# Reading a minibinder's interface with a helix-turn-helix regulator

The starting design is a helical minibinder of 84 residues, modelled against a helix-turn-helix transcriptional regulator from Eubacteriales.

Target sequence: MDYVDLGRRIRKQRTQRGWTQEALAERVNVSTSFVGHVERGTRKASLETLVSIANVLDVSLDYLLSGSMNSSVIGPMPRGLSTQQRTALKEILTTIQDNLSEWEKDEP

Starting binder: SNEEEEEEEFISIKDFLEILKEIYDFLKKMLKKSKKISKKRKKQIRKAIRRVKILLRDLKADLKKQGYSPESIKLVEELIREVQ

Structure prediction before any mutation:
């Protein structure tokens, strides 16, 4: 995973909303230090935390991870994923994001 | 050299497989909460799990076709066995 690109996308979306790192951290329920590390690419966030960040920033998980998947050297392959493979991965990520959100809504 | 290219190839594949492993584990965790999940959501989650398995098999085939190292292919095979 390209953690530097992931962190850059998070920072971009946070700053576009006028939020400090502290404001994002509070909304995601993590430390401000953790947000700083994630944005610089020096800490690996769990998938669950990335979904939380994506939801708070109102962006798709696919967007946040796209730097790891859309370059000419995407993931493990020099040519990147095929169109079918990329679409399948996007649908898998969308399923995770949608079901976590609905899980939280249904749980009360 | 070949060693440098194989090492870079191996690291890149390992990182991607870690992402797929995390995705798979998260989907299985969601499915384990089945008592609180509707039949519709269980079906969606199971479909996503099947898609991860298919993606792994396709990845293995692509790596073989592209002439990736046996070590890189072995990493994919190990994950395929783990998710069966």
């Amino acid at each position: 995973m390209d953690y530097v690109d992931l962190g850059r996308r998070i920072r971009k979306q946070r700053t576009q909303r006028g939020w400090t790192q502290e404001a994002l951290a509070e909304r995601v329920n993590v430390s401000t230090s953790f947000v700083g590390h994630v944005e610089r690419g020096t800490r690996k966030a769990s998938l669950e935390t990335l979904v939380s960040i994506a939801n708070v920033l109102d962006v798709s998980l696919d967007y946040l991870l796209s730097g790891s998947m859309n370059s000419s050297v995407i993931g493990p392959m020099p040519r990147g994923l095929s169109t079918q493979q990329r679409t399948a991965l996007k649908e898998i990520l969308t399923t995770i994001q949608d079901n976590l959100s609905e899980w939280e809504k249904d749980e009360p | 050299s070949n060693e440098e290219e194989e090492e870079e190839e191996f690291i890149s594949i390992k990182d991607f497989l870690e992402i797929l492993k995390e995705i798979y584990d998260f989907l299985k965790k969601m499915l384990k909460k089945s008592k609180k999940i509707s039949k519709k959501r269980k079906k969606q989650i199971r479909k996503a799990i099947r898609r991860v398995k298919i993606l792994l098999r396709d990845l293995k085939a692509d790596l073989k076709k592209q002439g990736y190292s046996p070590e890189s292919i072995k990493l994919v095979e190990e994950l395929i066995r783990e998710v069966q």

The binder meets the target mainly through two helices. On helix 1, Phe16, Ile23, Phe26 and Leu27 cover a nonpolar surface that includes the target's Leu47, Leu89, Leu93, Ile96 and Leu100. On helix 2, Ala48, Val52 and Leu55 lie against the target's Thr95, Ile92 and Leu89, respectively. Salt bridges add to these contacts, reaching the target's Lys44, Glu48, Glu91 and Glu102.

All structures and effects described here are computed by a model, not measured. Each step makes one mutation in the binder and compares it with the reference, the best design so far.

## Step 1: Asp58 to Ser

What happens when Asp58, on helix 2, becomes a small, neutral serine?

Prediction: The rank hardly moves. Aspartate only grazes the target's Gln85, while serine sits against it and hydrogen-bonds to it. The binder's Glu18 also gains a salt bridge to the target's Lys44. These extra contacts bring no clear advantage, and the starting design remains the reference.

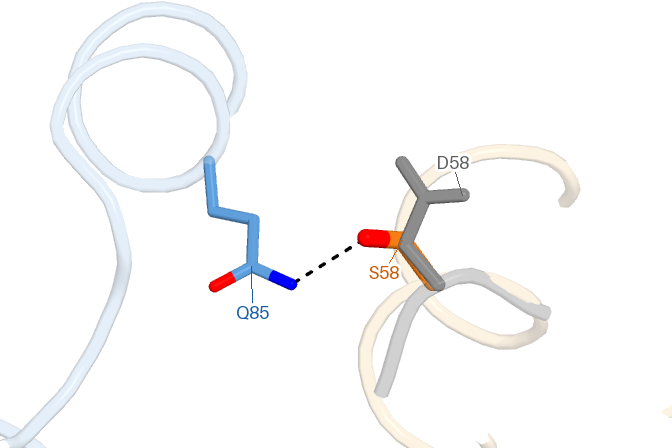
Asp58 to Ser beside the target's Gln85, with the old side chain in gray, the new one in orange and target residues in blue. The close-ups each come from a single predicted structure, whose polar contacts are dashed; the discussion ignores those that don't recur across predictions.

## Step 2: Ser12 to Gln

How does a longer polar side chain fare at position 12, on helix 1?

Prediction: The mutant ranks higher and becomes the reference. Serine just brushes the target's Gly75, whereas glutamine rests against Val73 and hydrogen-bonds to the Gly75 backbone. Its extra reach probably lets it engage this stretch of chain. Elsewhere, the binder's Glu9 and Tyr68 pick up the target's Arg79, and the binder's Met30 meets the target's Trp103.

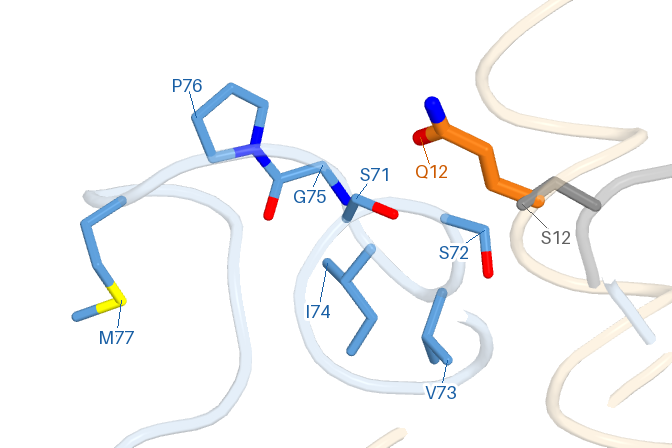
Ser12 to Gln alongside target residues Ser71 through Met77.

## Step 3: Glu5 to Ala

Does it matter if Glu5, early in helix 1, loses its charge?

Prediction: The effect is about neutral. Glutamate forms a salt bridge with the target's Arg79, and alanine makes no lasting contact. The bridge appears dispensable, as ion pairs exposed to water often are. Glu5 stays.

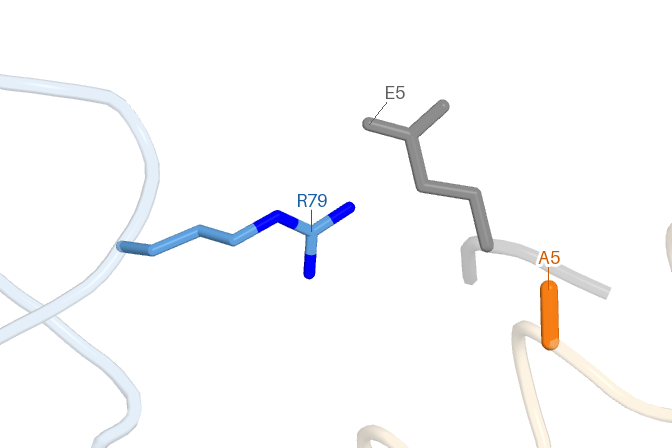
Glu5 to Ala, shown with the target's Arg79.

## Step 4: Asp58 to Ser

What does serine do at position 58 now that Gln12 is present?

Prediction: It again scores level with the reference. A hydrogen bond to the target's Gln85 replaces a glancing contact, with no evident benefit in either background. Asp58 is retained.

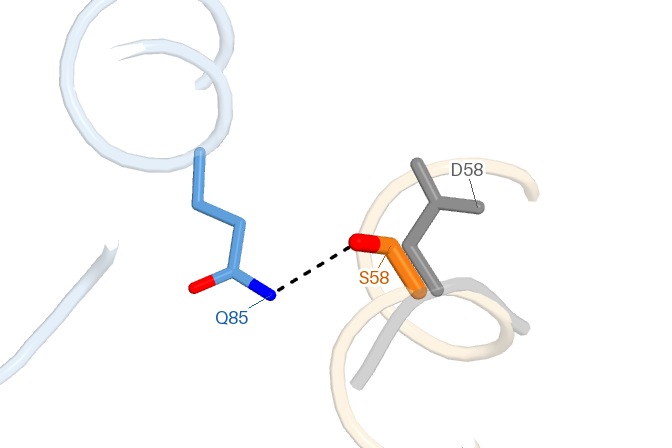
Asp58 to Ser next to the target's Gln85.

## Step 5: Lys33 to Ile

How does the design respond to a branched, nonpolar residue in place of Lys33, on helix 1?

Prediction: The mutation is expected to hurt and is dropped. Both side chains lie against the target's Trp103, and the only loss is a salt bridge elsewhere, from the binder's Glu9 to the target's Arg79. Lysine's flexible, positively charged chain may suit an aromatic ring better, but the contacts alone do not explain the result.

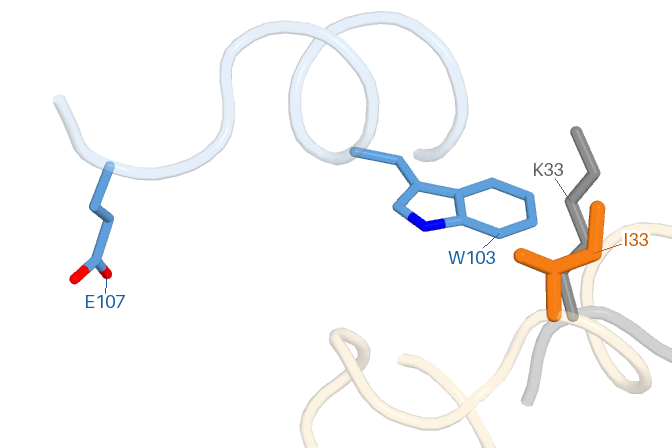
Lys33 to Ile near the target's Trp103 and Glu107.

## Step 6: Glu5 to Asp

What if position 5 keeps its charge on a shorter side chain?

Prediction: The two designs rank about equally, so Glu5 remains. Aspartate loses the bridge to the target's Arg79, and the binder's Glu9 and Tyr68 let go of that arginine too. The binder's Met30 leaves the target's Trp103, while its Ile23 gains the target's Leu47. As with alanine, the contacts to Arg79 seem to count for little.

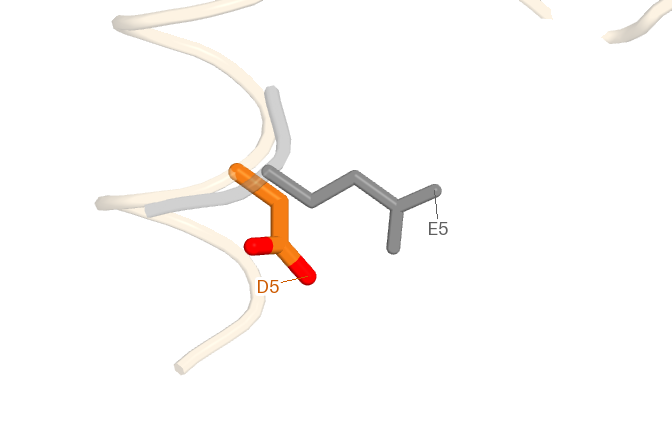
Glu5 to Asp, with the old binder laid onto the new pose and no target residue near enough to draw.

## Step 7: Ala48 to Lys

What follows from placing a long, positive side chain at position 48, on helix 2?

Prediction: This variant scores below the reference and is set aside. Alanine touches the target's Thr95, and lysine touches both Thr95 and Ile92, but the binder's Gln44 loses a hydrogen bond to the target's Asn99. Lysine may be too long for the space between the helices.

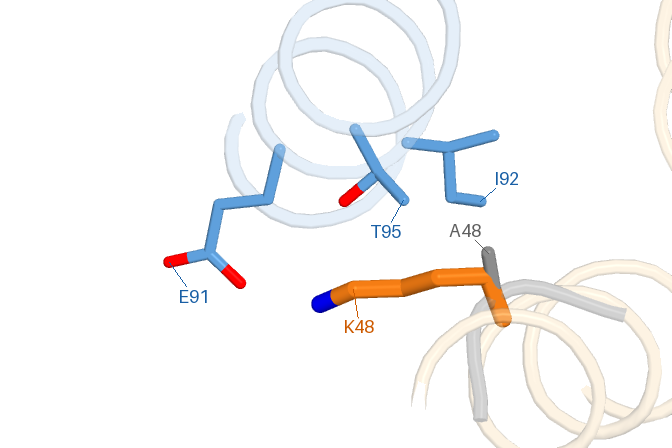
Ala48 to Lys among the target's Glu91, Ile92 and Thr95.

## Step 8: Phe26 to Leu

How does leucine compare with the aromatic ring at position 26, on helix 1?

Prediction: The predicted effect is positive, and Leu26 enters the reference. Leucine keeps all four of phenylalanine's target partners: Leu47, Glu48, Ile96 and Leu100. The binder's Ile23 gains the target's Leu47, while its Glu9 and Tyr68 lose the target's Arg79. Removing the bulky ring may let helix 1 settle more comfortably.

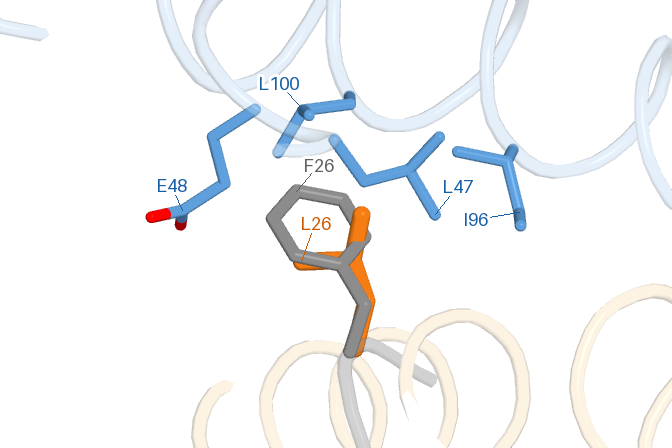
Phe26 to Leu with the target's Leu47, Glu48, Ile96 and Leu100.

## Step 9: Leu55 to Ala

What is the effect of trimming Leu55, on helix 2, to a methyl group?

Prediction: The change is predicted to destabilize the complex, so Leu55 stays. Leucine rests against the target's Gln85 and Leu89, and alanine holds neither. The lost packing probably outweighs a contact gained between the binder's Ile45 and the target's Asn99.

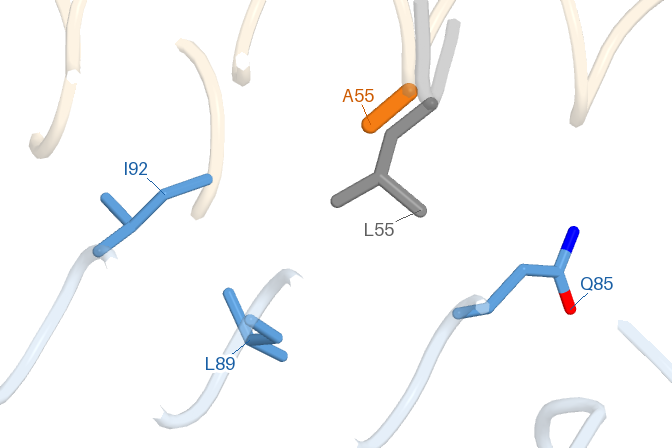
Leu55 to Ala facing the target's Gln85, Leu89 and Ile92.

## Step 10: Leu20 to Gly

What happens when Leu20, within helix 1, loses its side chain?

Prediction: The design ranks lower, and the mutation is discarded. Leucine only skims the target's Leu89, and glycine has no regular partner, while the binder's Ile45 gains the target's Asn99. So small a loss explains little. More likely, glycine weakens the helix or the binder's own packing.

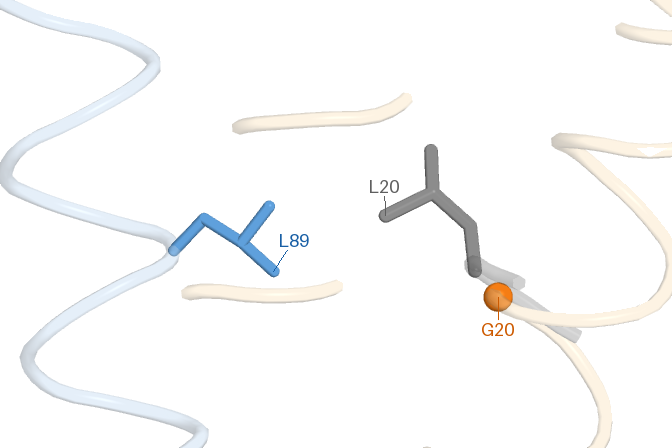
Leu20 to Gly opposite the target's Leu89.

## Step 11: Tyr68 to Val

How does valine do in place of Tyr68, in the loop after helix 2?

Prediction: There is no appreciable change, and Tyr68 is kept. Neither residue holds a consistent target contact in this background, which may be why the swap is tolerated. The contact between the binder's Ile45 and the target's Asn99 appears again.

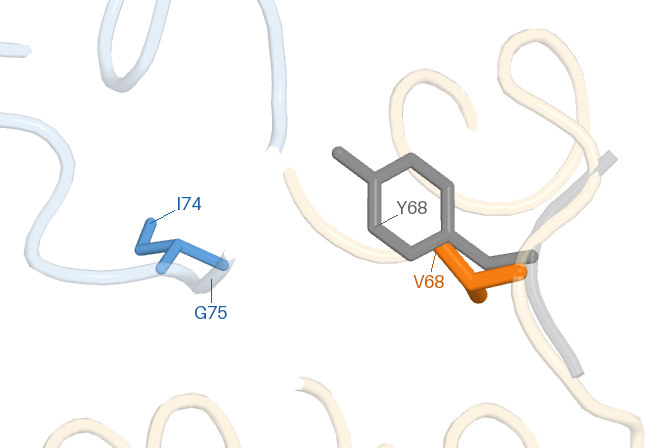
Tyr68 to Val near the target's Ile74 and Gly75.

## Step 12: Asp62 to Ser

What does exchanging a carboxylate for a hydroxyl do at position 62, on helix 2?

Prediction: The variant ties with the reference, which stands. Both residues hydrogen-bond to the target's Gln85, so that bond does not need a charge. The binder also gains links from Glu9 and Tyr68 to the target's Arg79, and from the Asp58 backbone to the target's Gln85, without rising in rank.

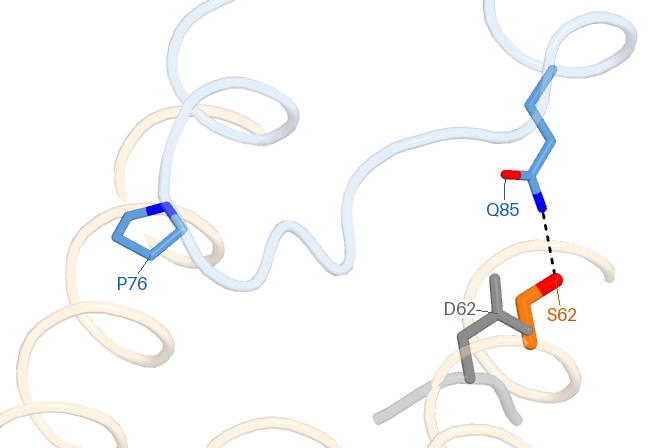
Asp62 to Ser with the target's Pro76 and Gln85.

## Step 13: Ile19 to Phe

How does an aromatic ring fare at position 19, on helix 1?

Prediction: The mutation is expected to help and is carried forward. Isoleucine contacts the target's Met1 and Met69, while phenylalanine keeps Met1 and trades Met69 for Leu65. The binder's Asp15 now lies against the target's Met1 and Tyr3 and hydrogen-bonds to Tyr3. The ring plausibly fills this nonpolar site better and helps seat the neighboring helical turn.

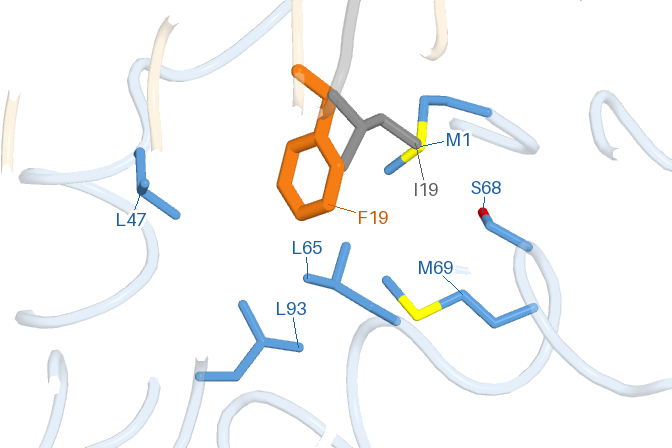
Ile19 to Phe amid the target's Met1, Leu47, Leu65, Ser68, Met69 and Leu93.

## Step 14: Glu82 to Ala

Does replacing Glu82, on helix 3, with alanine alter the picture?

Prediction: The ranking is essentially unchanged, and Glu82 remains. Neither side chain engages the target, so a neutral result is reasonable. The binder's Tyr68 gains a contact with the target's Met77, to no clear effect.

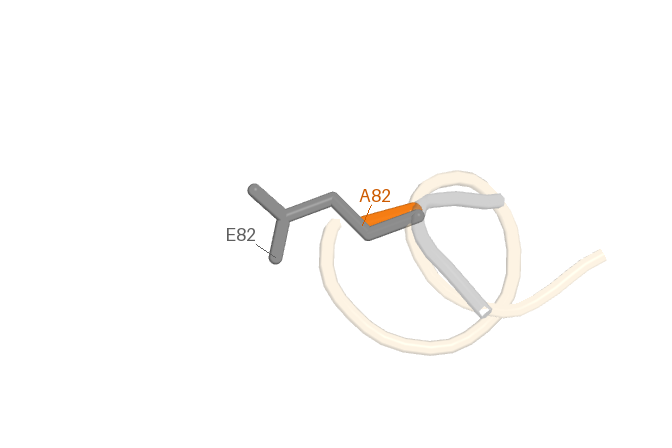
Glu82 to Ala, with no target residue close enough to be shown.

## Step 15: Glu18 to Tyr

What comes of swapping the acid at position 18, on helix 1, for tyrosine?

Prediction: It is expected neither to help nor to hurt. Glutamate pairs with the target's Lys44, whereas tyrosine finds no stable partner. This is another salt bridge that seems optional, though the reference keeps Glu18.

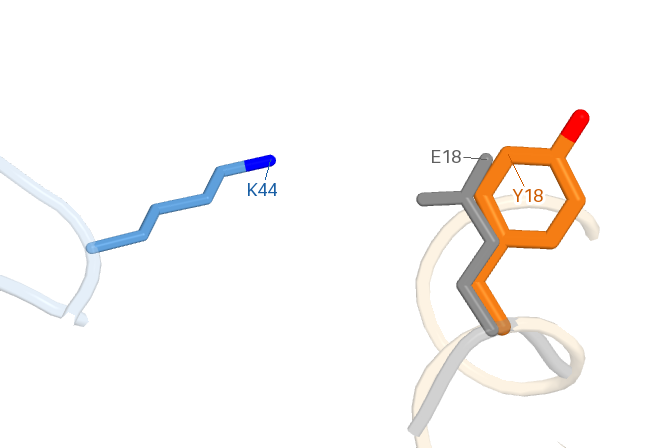
Glu18 to Tyr beside the target's Lys44.

## Step 16: Leu26 to Ala

What if position 26 shrinks further, to alanine?

Prediction: The mutant scores about the same, so Leu26 stays. Of leucine's four target partners, alanine only grazes Leu47 and Ile96. The binder's Lys29 loses its bridge to the target's Glu48, and the binder's Phe19 takes over from Ile23 against the target's Leu93. The thinner contacts do not explain the tie, but it fits the idea that step 8 helps mainly by removing bulk.

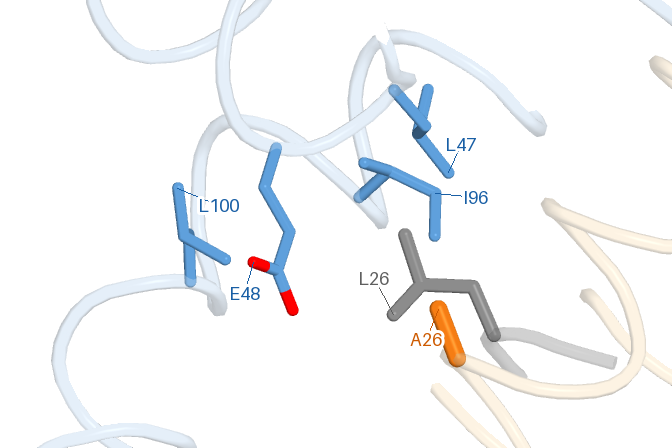
Leu26 to Ala with the target's Leu47, Glu48, Ile96 and Leu100.

## Step 17: Leu55 to Trp

How does the largest side chain do at position 55?

Prediction: The predicted effect is negative, and leucine is retained. In this reference, leucine contacts the target's Gln85, while tryptophan spreads over Leu81, Gln85, Leu89 and Ile92. The binder's Ala48 loses the target's Ile92, although its Gln12 gains the target's Ile74. The ring may wedge helix 2 out of place. Since alanine also ranks lower, this site appears to prefer a medium size.

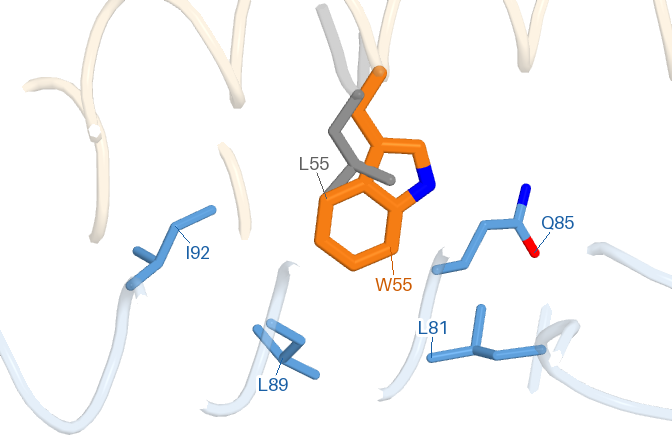
Leu55 to Trp against the target's Leu81, Gln85, Leu89 and Ile92.

## Step 18: Ala48 to Asp

What does a short, acidic side chain do at position 48?

Prediction: It ranks alongside the reference and is not adopted. Alanine now touches the target's Ile92 and Thr95, and aspartate keeps Ile92 while hydrogen-bonding to Thr95. The binder's Arg51 and Val52 lose the target's Ile92, as its Phe19, Arg51 and Leu63 gain the target's Leu93, Ala88 and Pro76, respectively. Charge itself is thus tolerated, suggesting that lysine's length or positive sign is the difficulty in step 7.

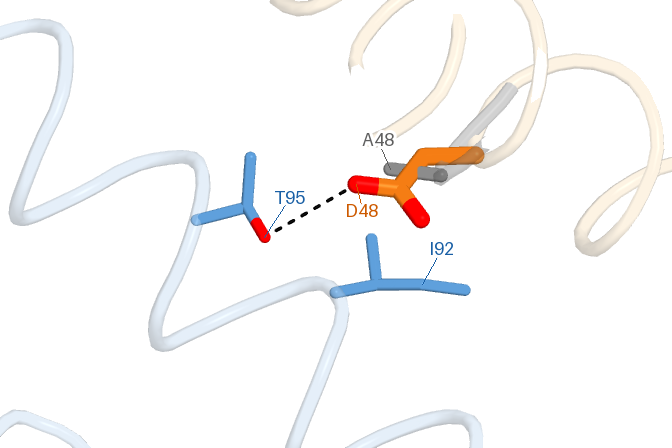
Ala48 to Asp next to the target's Ile92 and Thr95.

## Step 19: Asp62 to Gln

How does a longer, neutral amide fare at position 62?

Prediction: No real difference emerges, and Asp62 stays. Like aspartate and serine, glutamine hydrogen-bonds to the target's Gln85, so several polar side chains seem able to fill this role.

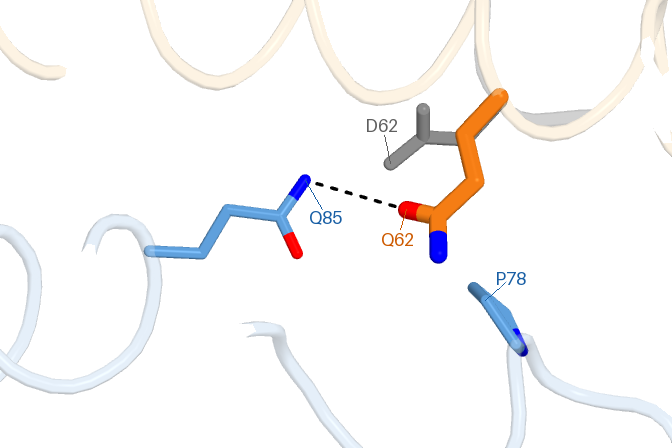
Asp62 to Gln near the target's Pro78 and Gln85.

## The final design

The best design comes from step 13 and carries three mutations: Ser12 to Gln, Phe26 to Leu and Ile19 to Phe. It ranks far higher than the start, and its interface is predicted with confidence.

Final binder: SNEEEEEEEFIQIKDFLEFLKEIYDLLKKMLKKSKKISKKRKKQIRKAIRRVKILLRDLKADLKKQGYSPESIKLVEELIREVQ

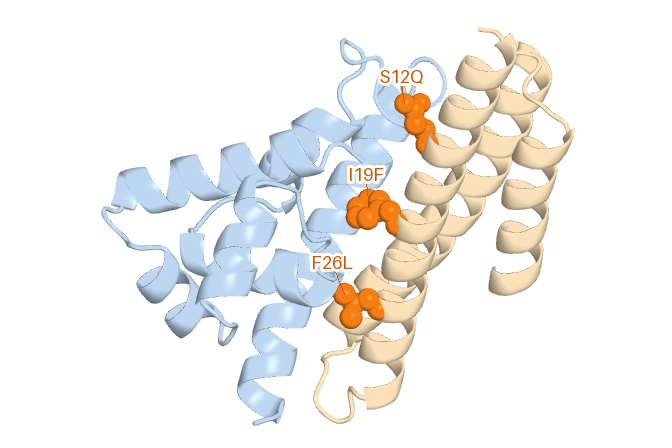
The whole final complex, with the target in pale blue, the binder in pale orange and the side chains that differ from the start as orange spheres.

## What this target wants

The predictions favor a nonpolar face on the binder's helix 1, where Phe16, Phe19, Ile23, Leu26, Leu27 and Met30 cover the target's Met1, Leu47, Leu65, Leu89, Leu93, Ile96 and Leu100. Position 19 does better with an aromatic ring, and position 26 with something smaller than phenylalanine. Glutamine is preferred to serine at position 12, although its contacts from step 2 are not evident in the final model.

On helix 2, the binder's Ala48, Arg51 and Val52 gather around the target's Ile92. The predictions favor a short side chain at position 48 and a medium-sized leucine at 55. Position 62 accepts varied polar partners for the target's Gln85, and the salt bridges from positions 5 and 18 appear expendable.

The choices to avoid, by these predictions, are glycine at 20, isoleucine in place of Lys33, lysine at 48, and alanine or tryptophan at 55. Throughout, how well a side chain fits appears to matter more than how many residues it touches.